Editing a nanobody against a nucleotidyl transferase domain

The target is a polymerase nucleotidyl transferase domain-containing protein from Hyphomicrobiales, and this sequence may be just one domain of it: MTMRPSEALEMHRETIREILSRYPVSNPRVFGSVARGEDTEESDLDILVTPQPSLDYFELFRAQNEVGAAIGHSVDLRLDGEFSPRVLRRIQRDFTAL

The starting binder is a nanobody of 117 residues: QVQLQESGGGLVQPGGSLRLSCAASGSIVSISNVGWYRQAPGKQREPVAISLVYGPTAYAEPVKGRFTISRDNAQNKVYLQMNSLKPEDTAVYYCWLYDLEDAKTSWGQGTQVTVSS

In silico complex, binder last:
Amino acid sequence: MTMRPSEALEMHRETIREILSRYPVSNPRVFGSVARGEDTEESDLDILVTPQPSLDYFELFRAQNEVGAAIGHSVDLRLDGEFSPRVLRRIQRDFTAL
Amino acid sequence: QVQLQESGGGLVQPGGSLRLSCAASGSIVSISNVGWYRQAPGKQREPVAISLVYGPTAYAEPVKGRFTISRDNAQNKVYLQMNSLKPEDTAVYYCWLYDLEDAKTSWGQGTQVTVSS
């Protein structure tokens, strides 16, 4: 029996923060099905971060993989600037801080 | 449901060229973030080329100047032109799409590229 990503998040919250602290990103927020309490065992953990100017997009992908490995679920790590203002406002309704 | 189907892989000599193609359905390429990743034997999957809707195109350092990502919006396809191929480019290449409206990642099944001396 596998854990839901919401449960893995609660178990590994400090580890996720530690991993993200090693990359030039800040303000991690959960969105999507986990934030809405609608996740299943197959759901991704969706996290939005704010990049520092030095962030290389490939560092973002490495951070994503590292978090995923730590929690045993697929993680989508996205940047503020990837979304239009309209889409960002929609997903903001669900935000839960990490 | 988004589906991504790669084609164009194969065996090629060093210095040769290949063009990978990715046909997408269930998402619109022109308004999605798209890219190509690769996974060599015994290594983790890594990004190779990324095209963002709101941002620049980015290339991994080993492929800069040799690989070019492009889109065909009319046919809803993504391409990777790979020139000056090296044995180190041998890997399974995966099409990647992030649907900005659905906030969802999709992957293709992969196509093998083998560069042999």
């Amino acid at each position: 029996m596998t854990m839901r990503p919401s449960e893995a998040l609660e178990m590994h919250r400090e580890t996720i923060r530690e991993i993200l602290s090693r990359y030039p990103v800040s303000n991690p927020r959960v969105f999507g099905s986990v934030a809405r309490g609608e996740d299943t065992e197959e759901s991704d953990l969706d996290i939005l971060v704010t990049p520092q100017p030095s962030l290389d997009y490939f560092e973002l992908f490495r951070a994503q993989n590292e978090v995923g490995a730590a929690i045993g679920h697929s993680v989508d790590l996205r940047l503020d600037g990837e979304f239009s203002p309209r889409v960002l406002r929609r997903i903001q309704r669900d935000f839960t801080a990490l | 449901q988004v589906q991504l189907q790669e084609s164009g892989g194969g065996l090629v000599q060093p210095g040769g060229s290949l063009r990978l193609s990715c046909a997408a359905s269930g998402s619109i390429v022109s308004i999605s973030n798209v890219g190509w990743y690769r996974q060599a034997p015994g290594k983790q999957r890594e990004p190779v080329a990324i095209s963002l809707v709101y941002g620049p195109t980015a290339y991994a350092e080993p492929v800069k100047g040799r690989f070019t990502i492009s889109r065909d919006n009319a046919q809803n396809k993504v391409y990777l032109q790979m020139n000056s191929l090296k044995p180190e480019d041998t890997a399974v290449y995966y099409c990647w799409l992030y649907d900005l409206e659905d906030a969802k990642t999709s992957w293709g099944q992969g196509t093998q590229v083998t560069v042999s001396s």

Residues are numbered sequentially along each chain, not by an antibody scheme. Every structure and outcome here is computed, with each edit's effect inferred from a modelled complex and never measured.

The site has an exposed helical patch of aromatics, made of the target's Tyr57, Phe58 and Phe61. The binder covers it with Tyr37, Pro47 and Ala60 from the framework and Ile50, Leu52 and Ala58 from CDR2. Next comes a stretch of strand, short helix and loop running from the target's Asp76 to Ser84. Here the binder's Tyr54 lies against Phe83 and Ser84, while Tyr98 and Leu100 of CDR3 also gather around Phe83. The binder's Asn33 donates a hydrogen bond to the target's Glu82, and its Thr105 makes one with Asp76.

Each candidate is built on the working design, meaning the best one so far, and is compared with it.

Under the L52H edit, interaction with the target is predicted to be strongly disfavoured. The binder's Leu52, in CDR2, rests against the target's Tyr57, and with histidine there the complex has no dependable pose. Swapping a greasy side chain for a polar ring may cost more than this starting interface can absorb, but there are no reliable new contacts to check that against.

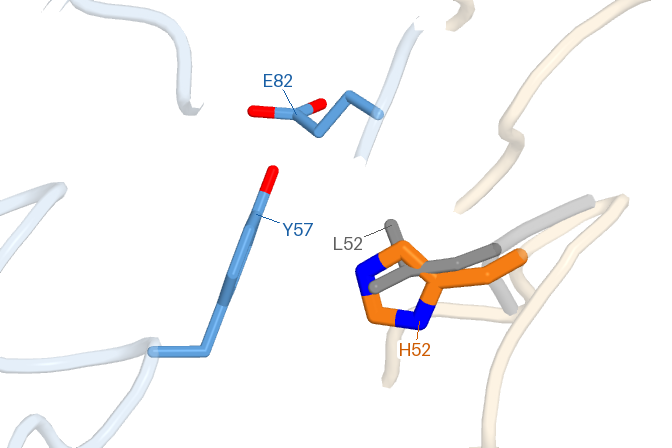
L52H laid onto the earlier design's pose near the target's Tyr57 and Glu82, with the old side chain in gray, the new one in orange and target residues in blue. These views use one predicted model apiece and draw its polar contacts as dashes; the text counts only contacts that most of the models share.

For L100F, the predicted call is far worse. Leu100 in the binder's CDR3 sits against the target's Glu82 and Phe83. Phenylalanine keeps the hydrophobic character, yet the binder no longer settles into a convincing position. A broad, rigid ring may simply be the wrong shape for the space leucine fills.

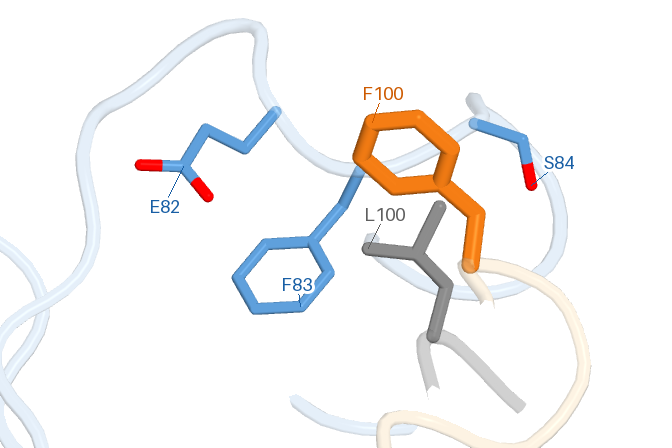
L100F with the target's Glu82, Phe83 and Ser84.

For the L100E candidate, we'd expect binding to be much weaker than the working design's. Again the placement of the binder becomes uncertain. Glutamate brings a negative charge to a spot beside the target's acidic Glu82 and the nonpolar ring of Phe83, and neither is likely to welcome it.

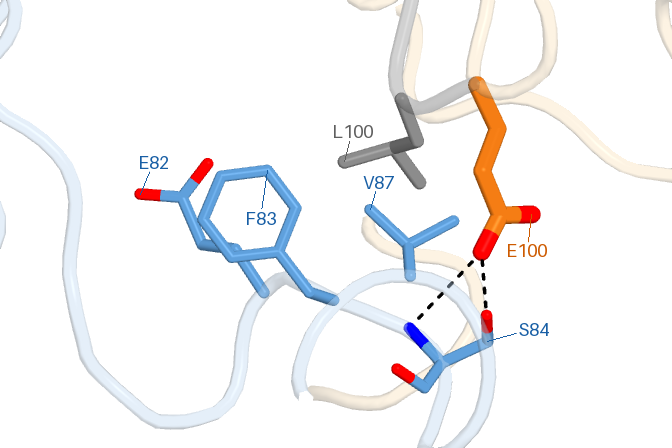
L100E with the target's Glu82, Phe83, Ser84 and Val87.

L100M, applied to this binder, yields a looser predicted binder, though the drop is smaller. Methionine still lies against the target's Phe83 but gives up leucine's contact with Glu82. A flexible, nonpolar chain seems to be a partial substitute for the compact, branched one, and Leu100 stays.

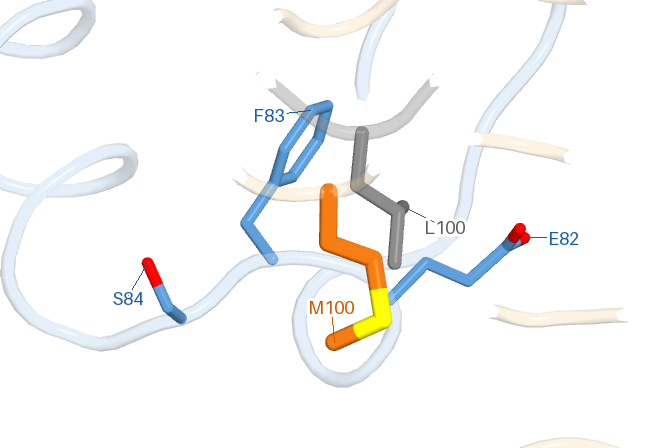
L100M with the target's Glu82, Phe83 and Ser84.

With Y59A, the binder's modelled hold on the target loosens sharply. Tyr59 in CDR2 only grazes the target's Phe58, yet cutting it back to alanine leaves no trustworthy pose. So slight a contact doesn't explain so large a loss. The side chain may matter within the nanobody, where its neighbours Ala58 and Ala60 have to be presented to Phe58.

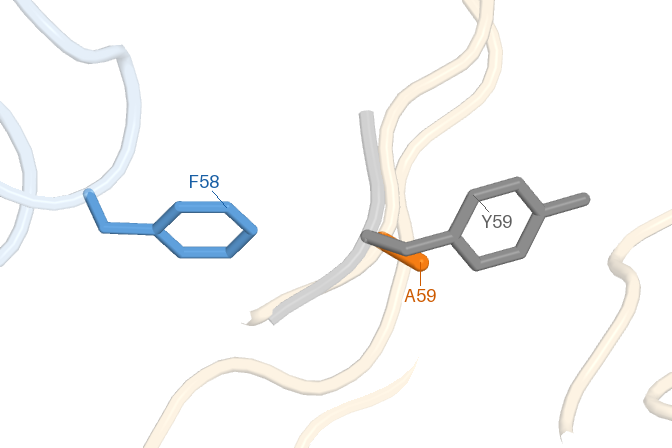
Y59A laid onto the earlier design's pose, beside the target's Phe58.

Under L100D, the interaction is predicted to be heavily disfavoured. Aspartate is close to leucine in size and branching, but the contacts with the target's Glu82 and Phe83 give way to an unresolved pose. Together with the glutamate result, this suggests that the position needs a nonpolar surface as well as a suitable outline.

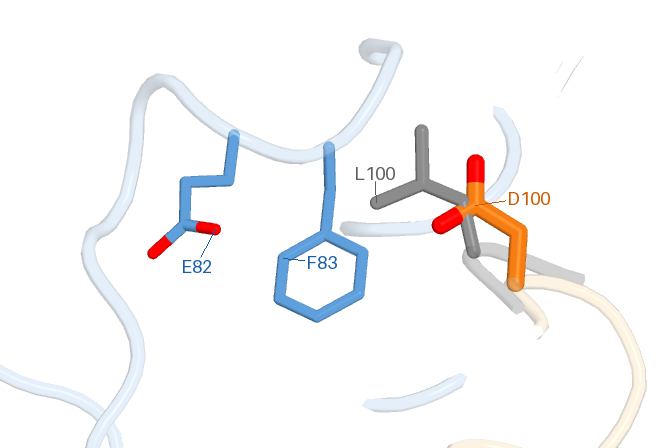
L100D laid onto the earlier design's pose, beside the target's Glu82 and Phe83.

The computed call on Y98F is far worse. The binder's Tyr98, in CDR3, lies against the target's Arg78 and Phe83. The edit removes only the hydroxyl, and that is enough to leave the binding position in doubt. Tyr98 shows no hydrogen bond to the target, so the contacts don't reveal why the hydroxyl matters.

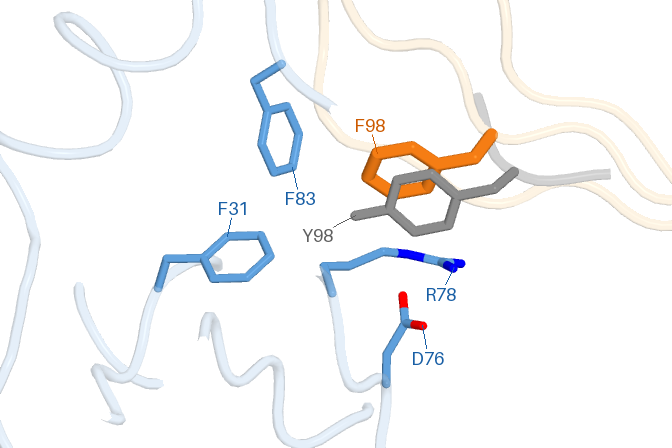
Y98F with the target's Phe31, Asp76, Arg78 and Phe83.

For A58I, we'd expect weaker binding than the working design gives. The binder's Ala58 in CDR2 sits against the target's Phe58, and the isoleucine version can't be placed with confidence. More hydrophobic bulk beside an aromatic ring can help when there is a gap to fill. Here a methyl group may already use the available room.

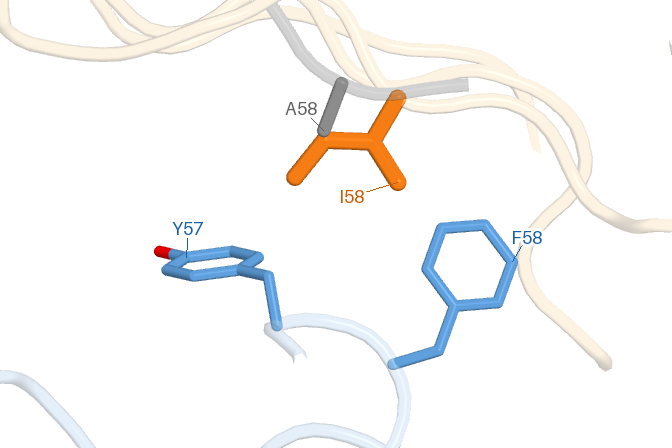
A58I with the target's Tyr57 and Phe58.

A103L yields a tighter binder in the prediction. Ala103 in CDR3 only brushes the target's Phe31 and Asp46, whereas leucine reaches far enough to nestle against both Phe31 and Phe83. The binder's Tyr54 also picks up a contact with the target's Glu82. The likely gain is that a longer side chain covers aromatic surface that alanine left open. A103L joins the working design.

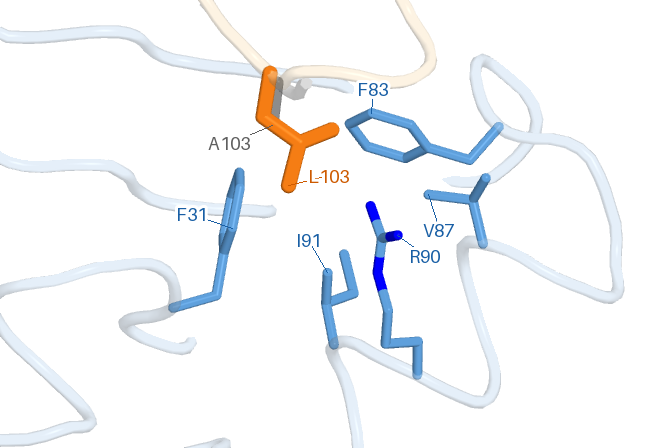
A103L with the target's Phe31, Phe83, Val87, Arg90 and Ile91.

With L100Y, the predicted hold loosens a great deal. In the current working design, Leu100 lies against the target's Phe83. Tyrosine keeps that contact, reaches Val87 and hydrogen bonds to Arg90 through its backbone, while the binder's Glu101 forms a salt bridge with Arg90. However, the binder's Leu103 comes away from Phe83. A ring at position 100 seems to disturb how CDR3 fits around Phe83, and the added polar contacts don't make up for it.

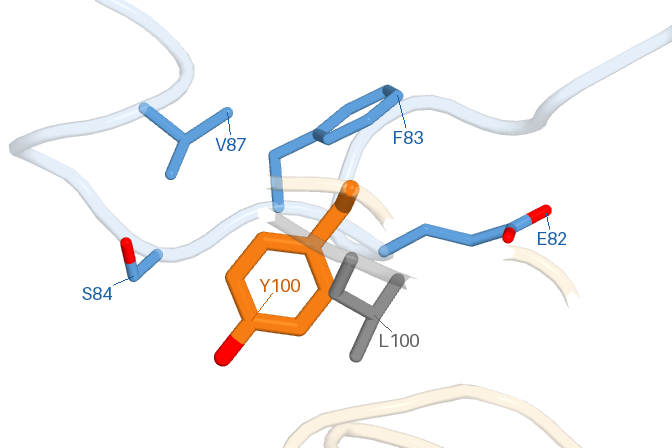
L100Y with the target's Glu82, Phe83, Ser84 and Val87.

Under L103Q, interaction with the target is predicted to be essentially unaffected. Glutamine keeps leucine's contacts with the target's Phe31 and Phe83 and extends to Ile91, and the bridge from the binder's Glu101 to Arg90 appears again. That a polar side chain does as well suggests reach matters more than strict hydrophobicity here. With no clear gain, the working design keeps Leu103.

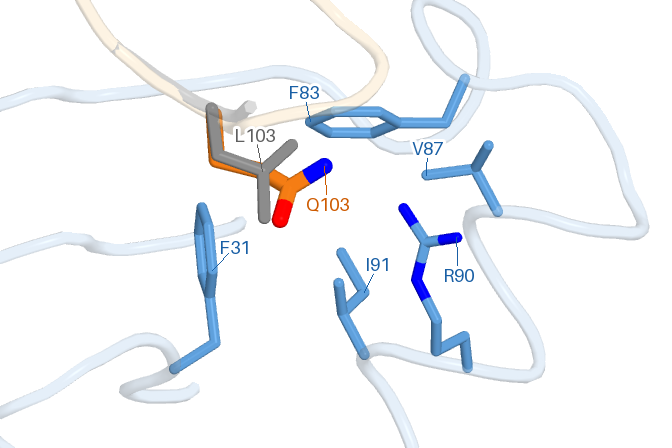
L103Q with the target's Phe31, Phe83, Val87, Arg90 and Ile91.

For G55L, the predicted call is better. Gly55 in the binder's CDR2 has no side chain and no consistent contact with the target. Leucine lies across the target's Leu79, Gly81 and Glu82, turning an idle loop position into part of the interface. Nonpolar packing against Leu79 and the adjoining turn is a plausible source of the improvement. The working design now carries G55L/A103L.

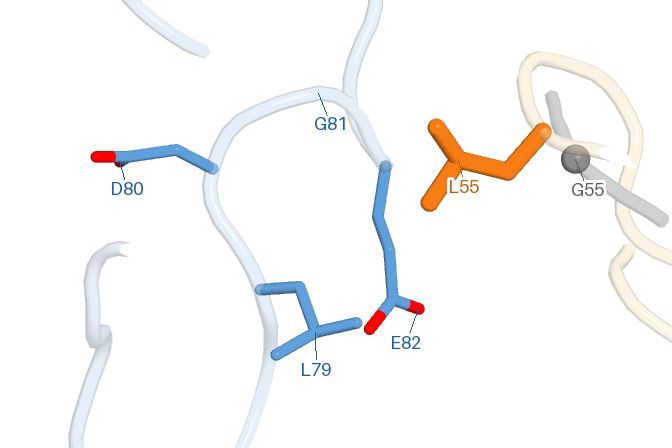
G55L with the target's Leu79, Asp80, Gly81 and Glu82.

For the Y98Q candidate, we'd expect binding to fall far below the working design's. Where tyrosine lies firmly on the target's Arg78 and Phe83, glutamine only skims Asp76 and Arg78. CDR2 rearranges too: the binder's Tyr54 trades Phe83 and Ser84 for Pro51 and Leu79, and its Leu55 leaves Gly81. A new hydrogen bond from the binder's Tyr37 to the target's Tyr57 is no rescue. A flexible amide apparently can't replace the flat face that tyrosine offers to an arginine and a phenylalanine.

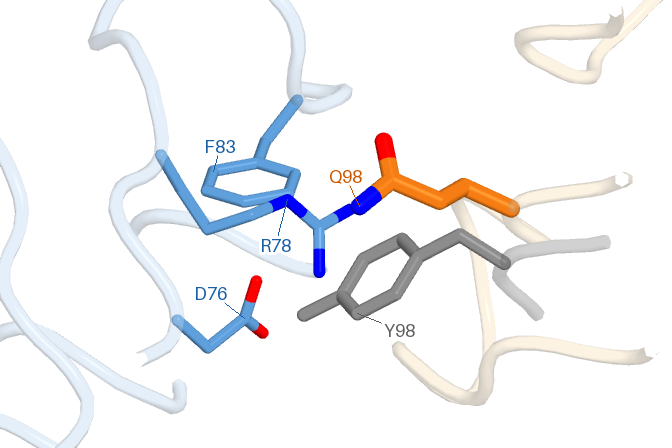
Y98Q with the target's Asp76, Arg78 and Phe83.

Y59F yields a binder predicted to be about equivalent to the working design. Phenylalanine makes the same glancing contact with the target's Phe58 as tyrosine does. The hydroxyl at this CDR2 position appears dispensable, but removing it gains nothing, and the edit is not kept.

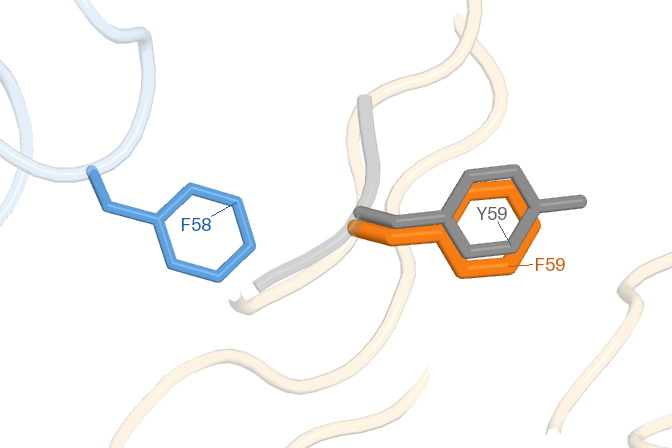
Y59F beside the target's Phe58.

With Y98F, now made on the G55L/A103L design, the modelled hold loosens. This time the complex keeps a defined pose, and phenylalanine lies against the target's Arg78 and Phe83 just as tyrosine does. The penalty is milder than on the starting binder, perhaps because the added contacts steady the complex. Ring and hydroxyl both seem to count, though the hydroxyl's role remains unexplained.

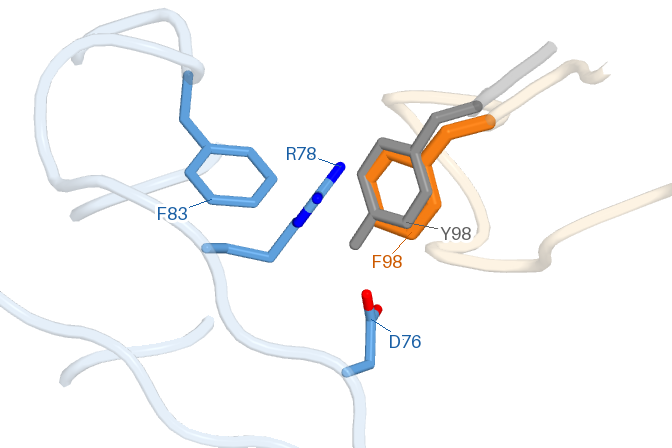
Y98F with the target's Asp76, Arg78 and Phe83.

Under Y59N, the predicted interaction is about unchanged. Asparagine, like tyrosine, hardly meets the target's Phe58, so this design doesn't need an aromatic ring at the binder's position 59. The earlier loss with alanine could reflect its very small size or the more fragile starting interface, and these candidates can't separate the two. Tyr59 stays.

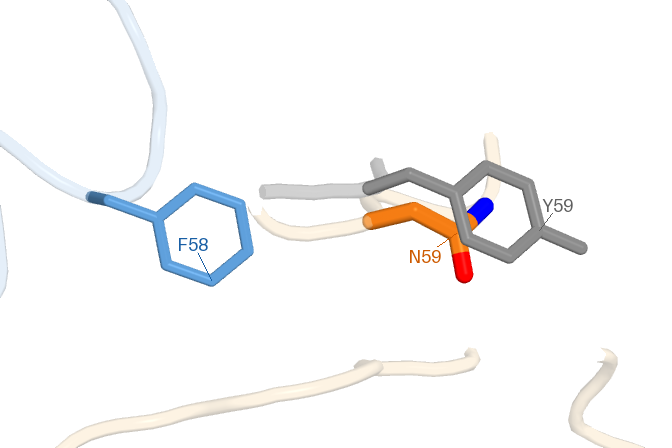
Y59N beside the target's Phe58.

For L103A, the computed call is worse. Returning to alanine gives up the packing on the target's Phe83 and leaves only a faint touch on Phe31. The binder's Glu101 gains its salt bridge to Arg90, again with no net benefit. This reversal supports the idea that a side chain long enough to reach both rings is still useful with Leu55 in place.

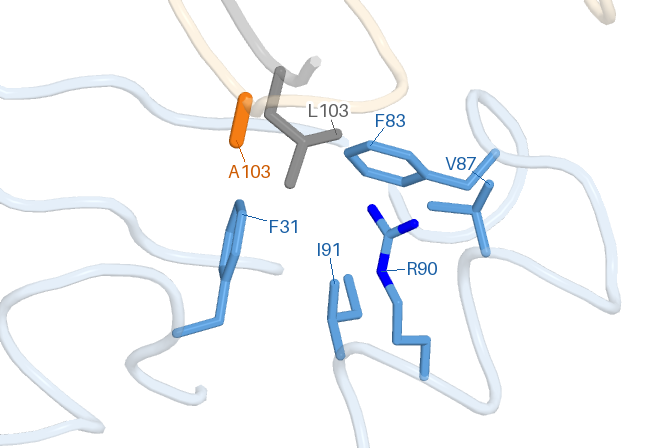
L103A with the target's Phe31, Phe83, Val87, Arg90 and Ile91.

For L52H, made this time on the G55L/A103L design, we'd expect stronger binding than the working design's. Histidine preserves leucine's contact with the target's Tyr57, and it also lies against Glu82 and hydrogen bonds to it. A small polar ring suits a spot between an aromatic and an acid. Nearby, the binder's Tyr37 gains a hydrogen bond to Tyr57 and its Val53 meets Glu82. Its Tyr54 moves from Phe83 and Ser84 to Gly81, which the binder's Leu55 vacates.

The same edit fared very badly on the starting binder. One or both added leucines presumably help hold a pose in which histidine can reach Glu82, though neither was tested alone with it. L52H is carried forward.

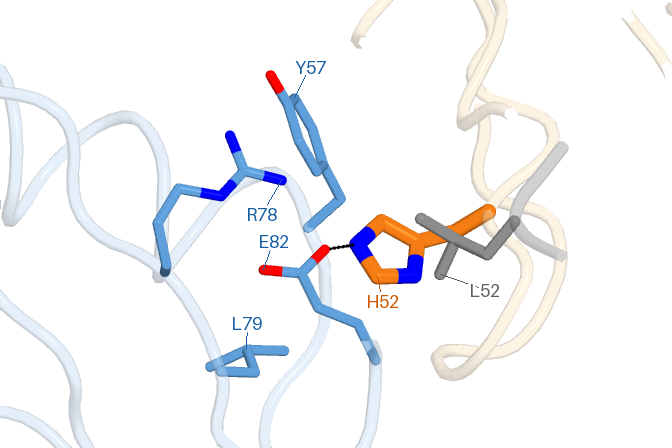
L52H with the target's Tyr57, Arg78, Leu79 and Glu82.

I50A, applied to this design, yields a much looser predicted binder. Alanine at this CDR2 position still touches the target's Tyr57, but it offers far less surface than isoleucine. The binder's Pro47 loses its own contact with Tyr57, while its Tyr54 gains one with Leu79. Isoleucine's bulk probably fills out the seat for the Tyr57 ring, so Ile50 remains.

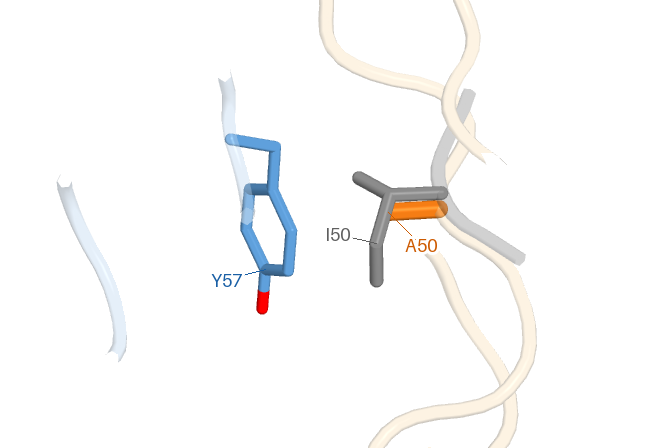
I50A beside the target's Tyr57.

The best design overall is L52H/G55L/A103L, which is predicted to bind far better than the starting nanobody, with a confidently modelled interface: QVQLQESGGGLVQPGGSLRLSCAASGSIVSISNVGWYRQAPGKQREPVAISHVYLPTAYAEPVKGRFTISRDNAQNKVYLQMNSLKPEDTAVYYCWLYDLEDLKTSWGQGTQVTVSS

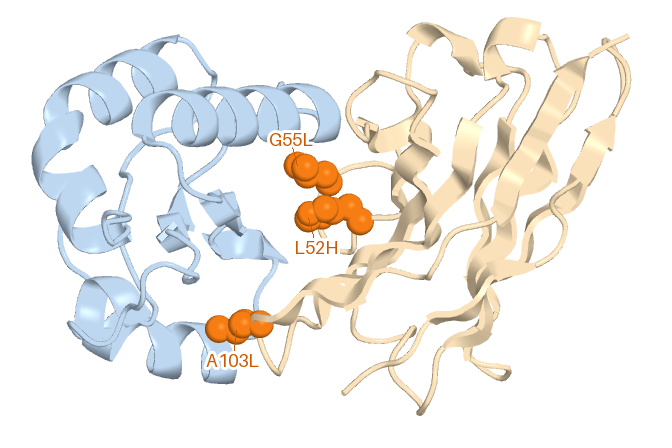
The whole final complex, with the target in pale blue, the binder in pale orange and the side chains changed by L52H/G55L/A103L as orange spheres.

The predictions favour a binder that encloses the target's Tyr57 and Phe83 and offers hydrogen bonds to Glu82. In the final model, Tyr57 is surrounded by the binder's Tyr37, Pro47, Ile50, His52, Leu55 and Trp96. Position 50 does best with isoleucine's bulk, and position 58, against the target's Phe58, with small alanine. Leucine at the binder's position 55 adds nonpolar contact with the target's Leu55, Tyr57 and Leu79. Histidine at 52 joins Asn33 in bonding to Glu82, but is favoured only in the design that already has Leu55 and Leu103.

Around the target's Phe83, the predictions favour tyrosine at the binder's position 98, leucine at 100, and a side chain with the reach of leucine or glutamine at 103. Position 59 accepts phenylalanine or asparagine in the improved design, although alanine there is costly in the starting one. The changes to avoid are acids, aromatic rings and, less severely, methionine at 100, loss of the ring or hydroxyl at 98, isoleucine at 58, and alanine at 50 or 103. The binder's Glu101 ends up paired with the target's Arg86 and bonded through its backbone to Arg90, but a new salt bridge from this residue never makes up for lost packing on Phe83 in these models.